Q: The target is arsenate reductase: MTAITIYHNPACGTSRNTLALIRNSGTEPTVILYLETPPSRDELKKLITDMGISVRALLRKNTEPYEQLGLAEDRFSDDELLDAMLAHPILINRPVVVTPLGTKLCRPSEVVLDILPDPQKGAFTKEDGEQVTDEHGNRISR

The starting design is a 64-residue minibinder: SLSMKERLERKEIIKKQIEPLLEKYPKQLPGKFQEIYPAVLQYGDYEDYESFLKYLKYYIKQLQ

Predicted complex (target, then binder):
């Protein structure tokens, strides 16, 4: 069994489309509702390192804590940003997907295709009608 | 970026568009819409409200 984990927010269309893309490859992932069960500090740091991004790049902007804490300002250390995310998990951008091939922030959802070990089983269409793969599971060229 | 007041106002405007559609098509919409919408209310920013409305409108258009 291929071990895939998604840090999922069911309110988020990108997160739902990503989960559906994982399932369309034939794998049922471990779904972590990170707003209910947030990662530990060490887990969050490992996710960020493995994604190859800055701590700030994982911040979700259009949230109440982002505004109230003034996080747009260029005055916070990585540790202070991590503290904010741990205190307010809504600040963690989504979805984060972990597979044997890598870890990515899957925004847009089709980024997940770069780290799925198995091909899509057929056509995939996003919730808004955007087609991602054809009937053979091949990415639609642009 | 939008203020907290502007985000709350946007959410309310979008919510007023979502709820009549959910009420108008109670039997034609799959149960997932009734599962997703509470999550949008609990955890969504205004963009999550917008994406849910877009999903809902797209699905309803396919019914017609």
């Amino acid at each position: 069994m291929t071990a895939i984990t998604i840090y999922h927010n069911p309110a988020c269309g990108t997160s739902r489309n990503t989960l559906a893309l994982i399932r369309n490859s034939g794998t049922e992932p471990t779904v972590i509702l990170y707003l209910e069960t947030p990662p530990s500090r060490d887990e969050l740091k490992k996710l960020i390192t493995d994604m190859g991004i800055s701590v700030r790049a994982l911040l979700r902007k259009n949230t109440e804590p982002y505004e109230q804490l003034g996080l747009a300002e260029d005055r916070f250390s990585d540790d202070e940003l991590l503290d904010a995310m741990l205190a307010h998990p809504i600040l963690i951008n989504r979805p984060v997907v972990v597979t044997p091939l890598g870890t990515k922030l899957c925004r847009p959802s089709e980024v997940v295709l770069d780290i799925l070990p198995d091909p899509q089983k057929g056509a995939f269409t996003k919730e808004d009608g955007e087609q991602v793969t054809d009937e053979h599971g091949n990415r639609i060229s642009r | 970026s939008l203020s907290m007041k502007e985000r709350l106002e946007r959410k309310e405007i979008i919510k007023k568009q979502i709820e009549p559609l959910l009420e108008k098509y109670p039997k034609q919409l799959p149960g997932k819409f009734q599962e997703i919408y509470p999550a949008v209310l609990q955890y969504g920013d205004y963009e999550d409200y917008e994406s849910f409305l877009k999903y809902l409108k797209y699905y309803i258009k396919q019914l017609q």

How does it sit on the target?

A: All the structures and binding outcomes here are computed predictions, not measurements. The binder's first helix sets M4 against target E64 and pairs R7 with target E67. Its second rests I36 on target R16, and A39 and V40 around target A11. In the following loop, Y43 meets target L35 and E36, while D45 pairs with target R60. The third helix gives D48 salt bridges to target R60 and R94, and lays K54, Y55 and Y58 along the target's E127 to G129 loop.

Q: Suppose R7Q+Y55R is introduced into the binder. What happens to its binding?

A: It probably weakens sharply. The mutations remove the charge that pairs with target E67 and the ring that lies on target E127. The candidate has no reliable placement, so its new contacts are unknown. The starting design remains the current lead.

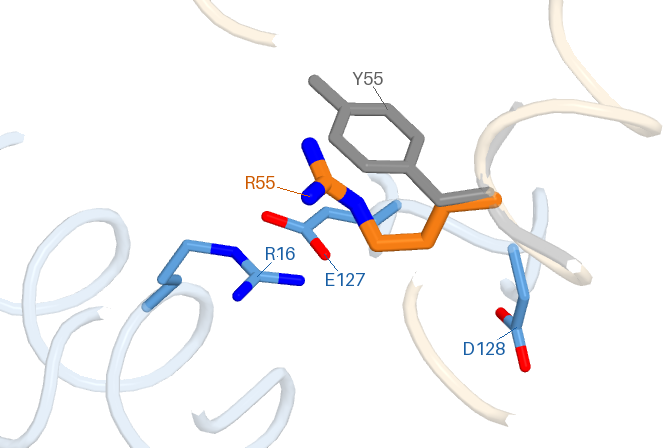
Y55R overlaid on the starting pose near target R16, E127 and D128, with the old side chain gray, the new one orange and target residues blue. The close-ups each come from a single predicted structure, whose polar contacts are dashed; the discussion ignores those that don't recur across predictions.

Q: Should I expect S3M+I36R+Y55Q to boost binding?

A: No, expect a steep decline. Binder M3 gains contact with target E67, but Q55 only grazes target E127, where tyrosine rests in the current lead. Binder R36 forms a salt bridge with that glutamate, yet brings positive charge beside target R16. Repulsion and lost packing may outweigh the gains.

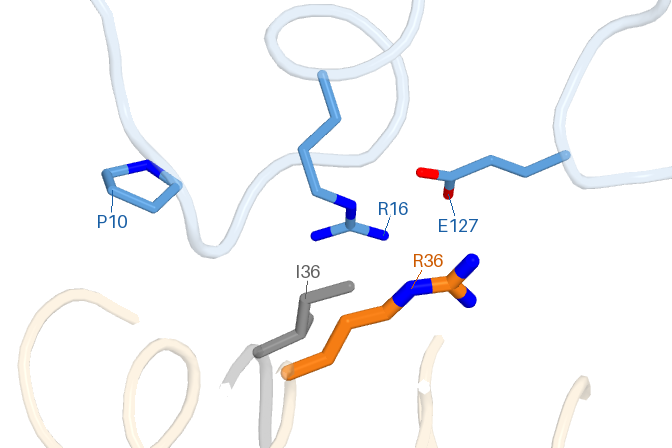
I36R with target P10, R16 and E127.

Q: Were the binder to carry I36L+Y43M, how would it fare against the current lead?

A: Likely far worse. Leucine touches target R16 as isoleucine does. Methionine keeps target L35 and adds P10, but lacks tyrosine's hydrogen bond to target E36. These modest differences don't readily explain so large a drop.

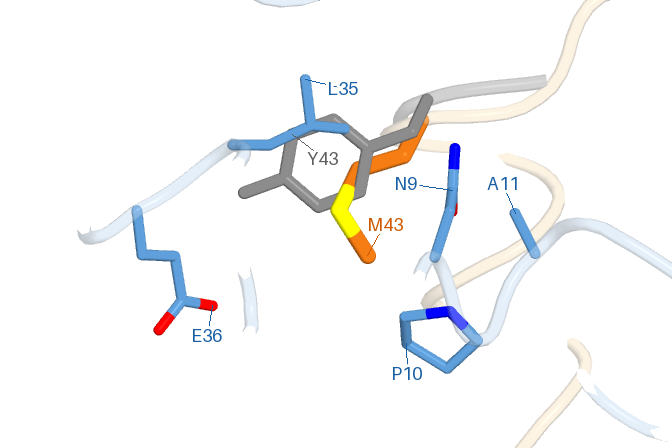
Y43M with target P10, L35 and E36.

Q: What is the expected effect of E47N+K54M+Y58Q?

A: Essentially none is predicted, so the mutations aren't kept. The third helix loses E47's hydrogen bond to target N62 and K54's salt bridge to target D128. Binder Q58 gives up target G129 but hydrogen-bonds to the D128 backbone. Either the lost contacts matter little or new ones compensate.

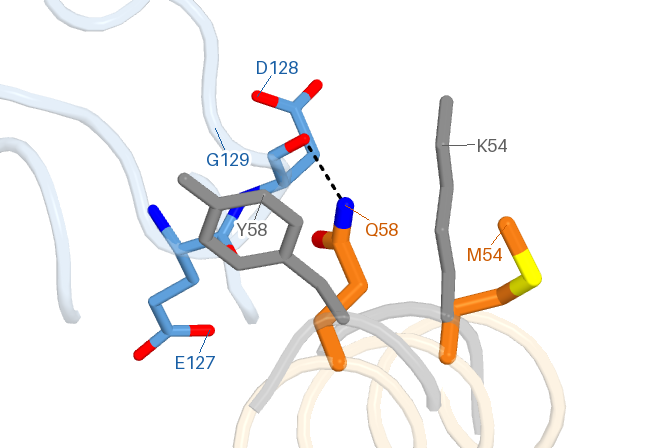
Y58Q and K54M with target E127, D128 and G129.

Q: Suppose the binder takes S1A+R7K+Y43R. What happens?

A: Binding probably becomes much weaker. Position 1 has little contact either way. Binder K7 trades arginine's salt bridge to target E67 for a hydrogen bond to target N62, so keeping a charge needn't keep its partner. Binder R43 stays on target L35 and forms a salt bridge with E36, which doesn't rescue the candidate.

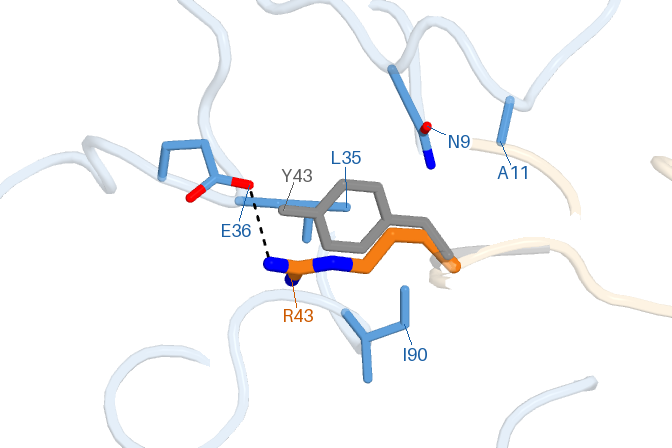
Y43R with target L35, E36 and I90.

Q: Should I expect a boost from I36L+V40L+D45E?

A: No, expect a decline. Binder L36 still meets target R16, but L40, though larger than valine, hardly reaches target A11. Binder E45 touches target R60 without aspartate's salt bridge and lies near the negative target E64. The extra methylene may carry the charge out of position.

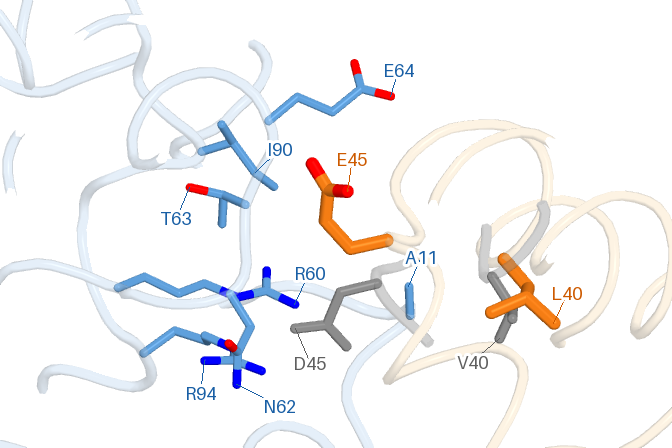
D45E and V40L with target A11, R60, T63, E64 and I90.

Q: How would I36L+Y43L+Y58E fare against the current lead?

A: Likely worse. Binder L36 and E58 keep their predecessors' packing partners. Binder L43 lies against target P10 and L35 but cannot hydrogen-bond to E36. A purely hydrophobic residue may suit position 43 poorly, though the recurring I36L could also be responsible.

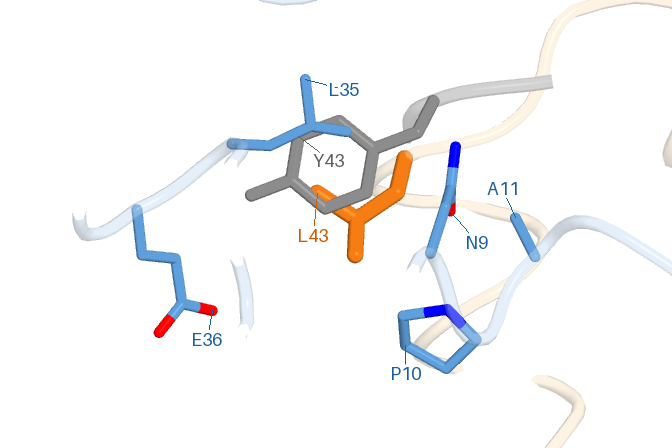
Y43L with target P10, L35 and E36.

Q: In short, what should M4Y+Y55K+Q62K do to binding?

A: They are expected to diminish it. Binder Y4 stays on target E64 without the backbone hydrogen bond to E67, and binder position 62 makes no lasting contact either way. Binder K55 pairs with target E127 but approaches the positive R16, while binder Y58 comes away from target D128 and G129. Those costs may exceed the new salt bridge's worth.

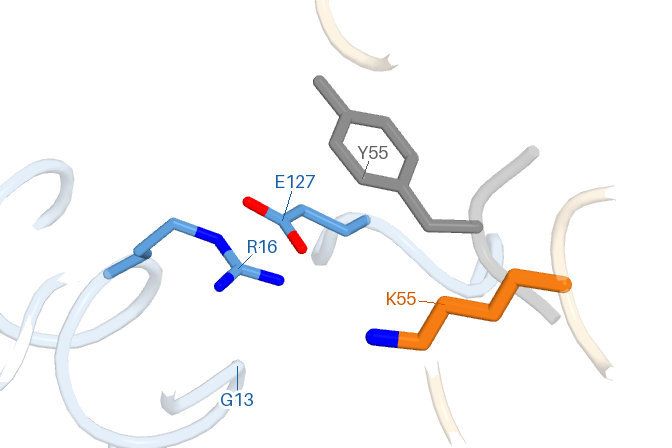
Y55K with target G13, R16 and E127.

Q: Suppose R7K+D48S+F52Y goes in. What happens to binding?

A: It probably weakens. Binder S48 hydrogen-bonds to the backbone of target A11, but loses aspartate's salt bridges to target R60 and R94. Binder K7 doesn't pair with target E67, and either ring at 52 only brushes target R16. Removing an acid from two arginines is a plausible cause, though it isn't isolated.

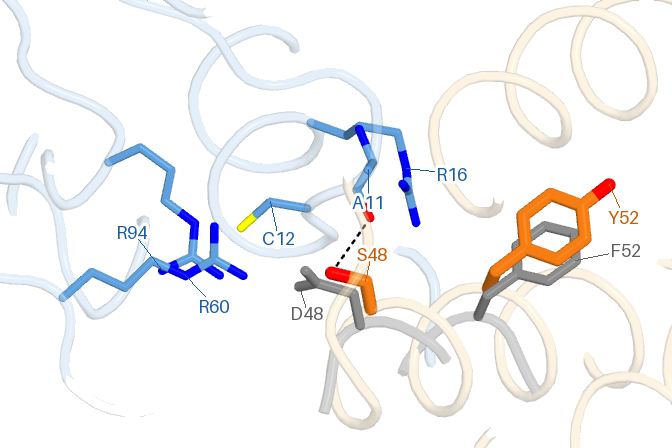
D48S and F52Y with target A11, R16, R60 and R94.

Q: Is S3H+Y43I+D45L likely to boost binding?

A: No, expect a large decline. The candidate finds no dependable pose, leaving only the old contacts to reason from. Binder S3 is marginal, but Y43 hydrogen-bonds to target E36 and D45 pairs with target R60. Hydrophobic side chains can supply neither interaction.

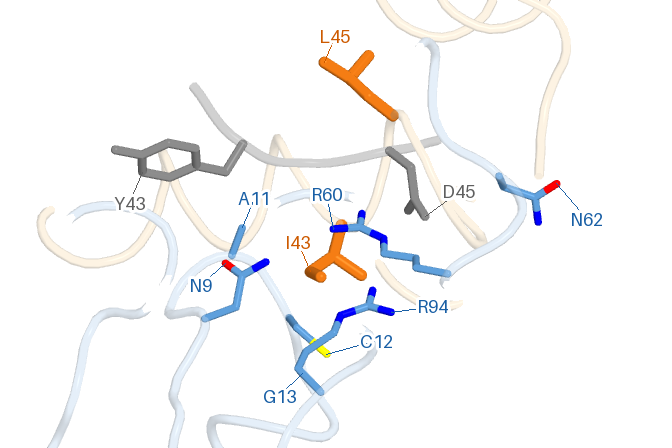
Y43I and D45L overlaid on the starting pose near target N9, R60, N62 and R94.

Q: Were the binder to carry I36W+V40M+G44M, how would it compare?

A: Likely far worse than the current lead, again with no trustworthy placement. Binder I36 and V40 normally rest on target R16 and A11, with G44 just skimming target A11 and R60. All three replacements are bulkier and may crowd this surface, and losing glycine may also strain the loop.

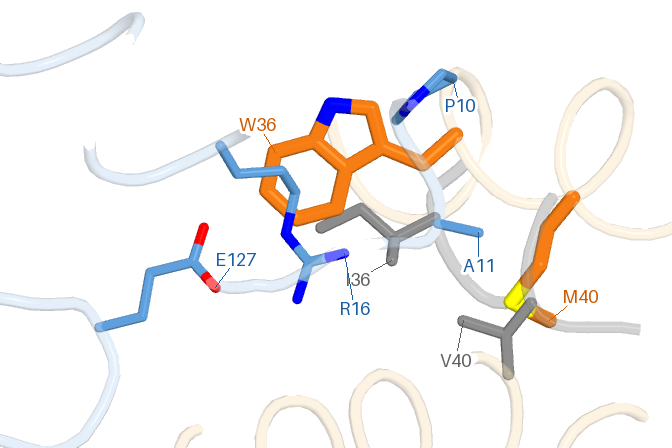
I36W and V40M with target P10, A11, R16 and E127.

Q: What effect is expected from I36E+F52V?

A: Binding is expected to fall greatly. Binder E36 adds a salt bridge to its contact with target R16, but sits close to the negative target E127. Since both arginine and glutamate meet a like charge here, a neutral residue may fit best. Binder V52 loses a faint target contact, and removing the ring might also disturb the binder's own packing.

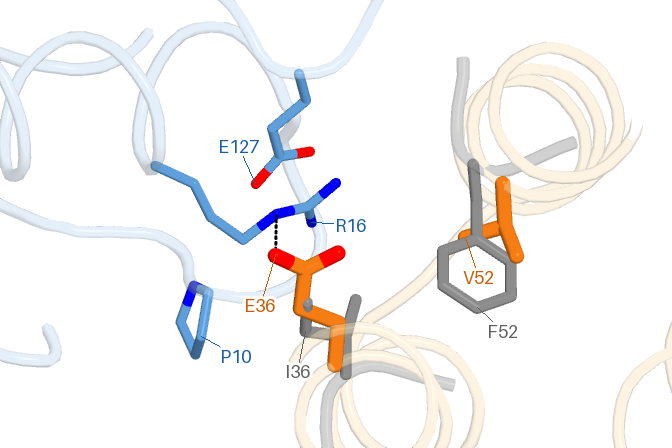
I36E and F52V with target P10, R16 and E127.

Q: Suppose A39E+Y43N is introduced. What happens?

A: Binding likely improves, and this candidate becomes the current lead. Binder E39 covers target P10 and A11 as alanine does. Binder N43 keeps target L35 without the hydrogen bond to E36, so that bond appears dispensable. A compact polar residue may suit the loop, but the contacts don't explain the gain or show which mutation provides it.

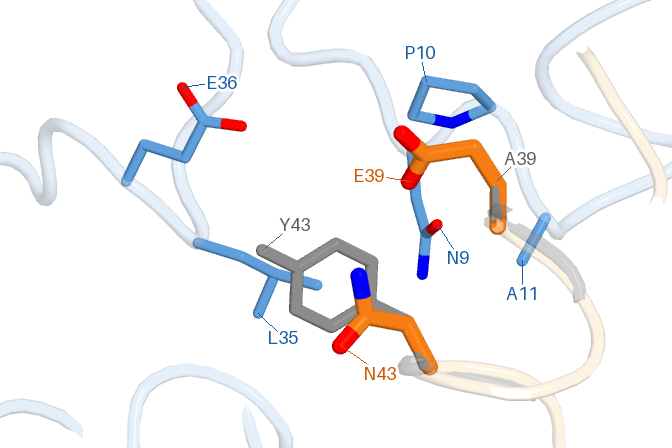
Y43N and A39E with target P10, A11, L35 and E36.

Q: Should I expect adding P38A+Y55K to boost binding?

A: No, expect a decline. Neither residue at binder position 38 holds a target contact. Binder K55 stays against target E127 and adds a salt bridge, so the contacts offer no clear cause. An exposed ion pair may earn little, because both charges are already well solvated.

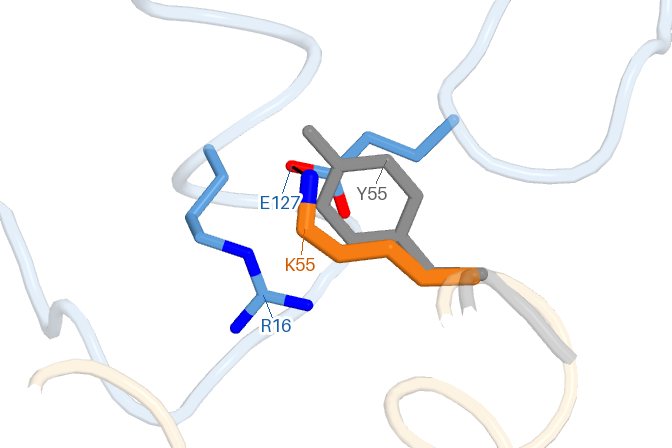
Y55K with target R16 and E127.

Q: How would M4Y+P38A+Y55K fare against the current lead?

A: Likely far worse. Binder Y4 lies on target E64 and E67, which methionine only grazes, and A38 stays off the interface. Binder K55 pairs with target E127 but nears R16. The binder also shifts, breaking its R7 and D45 salt bridges to target E67 and R60. Only M4Y separates this candidate from the previous one, so the ring may drive the shift in this setting.

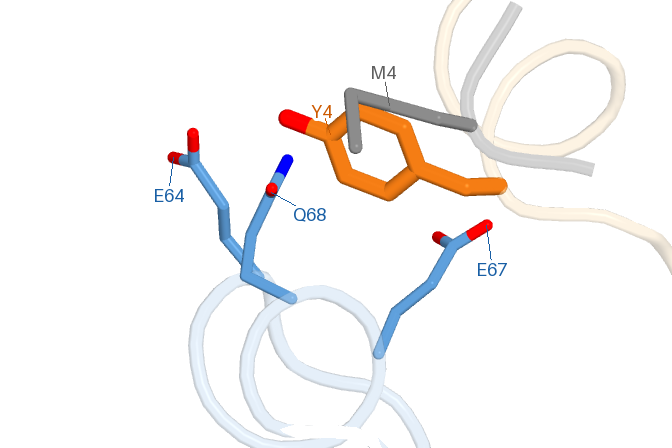
M4Y with target E64, E67 and Q68.

Q: What is the expected effect of K32E+Y46D+Y55K?

A: It is expected to enhance binding, and all three join the current lead. Binder E32, like the lysine it replaces, has no stable contact. Binder D46 touches target N62 less than tyrosine does, K55 again pairs with target E127, and R7 moves from target E67 to N62. Since Y55K also appears in losing candidates, its company seems to matter. Added negative charge might complement the target's arginines from a distance.

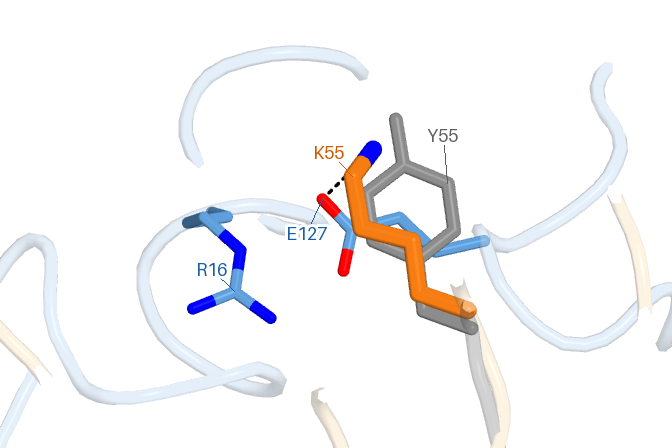
Y55K with target R16 and E127.

Q: Suppose E39Y+D45L is introduced. What happens to binding?

A: It probably weakens severely, and no pose is reliable. In the current lead, E39 rests on target P10 and A11, while D45 bridges target R60 and R94 and hydrogen-bonds to N62. Leucine can make none of those polar bonds. Both candidates with D45L lack a settled pose, which implicates it without clearing E39Y.

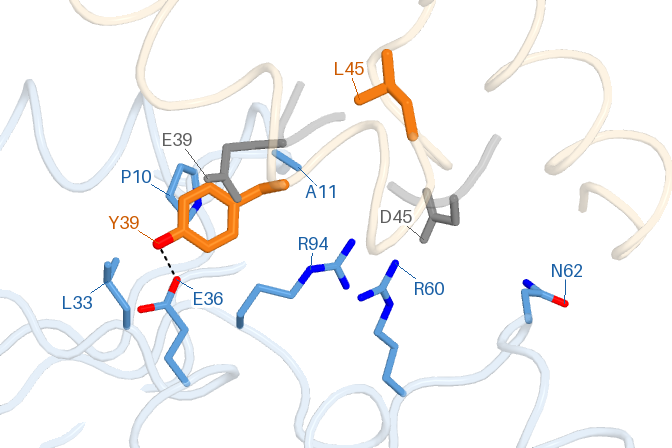
E39Y and D45L with target P10, A11, R60, N62 and R94.

Q: Should I expect M4Y+K27N+P38A to boost binding?

A: Yes, a boost is likely, and the mutations are kept. Binder Y4 retains methionine's contacts with target T63, E64 and E67 and adds a hydrogen bond to the E64 backbone. Positions 27 and 38 remain off the interface. Elsewhere, binder N43 and D46 gain hydrogen bonds to target N9 and N62, while D48 loses contact with target C12. The added bonds may explain the gain, but no single mutation can be credited.

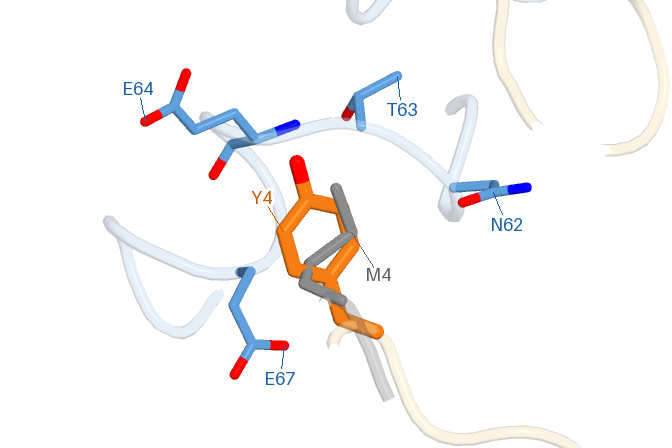
M4Y with target N62, T63, E64 and E67.

Q: Which design is best overall?

A: This one, carrying M4Y+K27N+K32E+P38A+A39E+Y43N+Y46D+Y55K. It is predicted to bind far better than the start, with a confidently modelled interface.

Its sequence is: SLSYKERLERKEIIKKQIEPLLEKYPNQLPGEFQEIYAEVLQNGDDEDYESFLKKLKYYIKQLQ

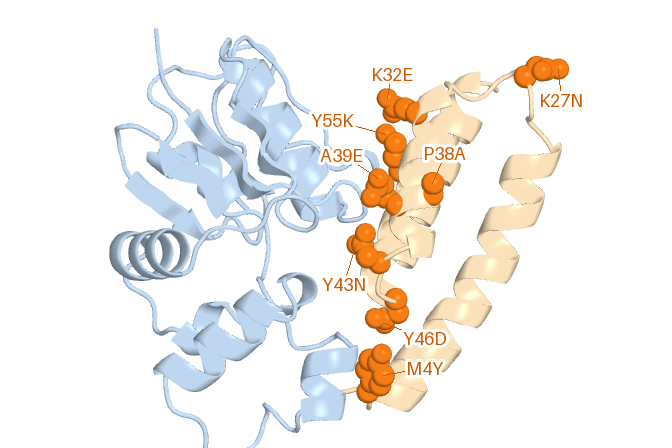
The final complex, with the target pale blue, the binder pale orange and side chains that differ from the start as orange spheres.

Q: What does this target want from a binder?

A: The predictions favor short acids, D45 and D48, facing target R60 and R94, with small polar neighbors, N43 and D46, hydrogen-bonding to target N9 and N62. On the second helix they favor compact, branched I36 and V40 against target R16 and A11, with E39 over target P10 and A11. At the edges, binder Y4 lies along target T63, E64 and E67, K55 pairs with target E127, and Y58 covers target D128 and G129.

They disfavor candidates that lengthen the acid at 45, remove it at 45 or 48, put charge at 36, add bulk at 36 and 40, or place a hydrophobic residue or arginine at 43. These are inferences from grouped mutations, and context matters: M4Y+P38A+Y55K is predicted to weaken binding sharply in one background, yet all three belong to the best design.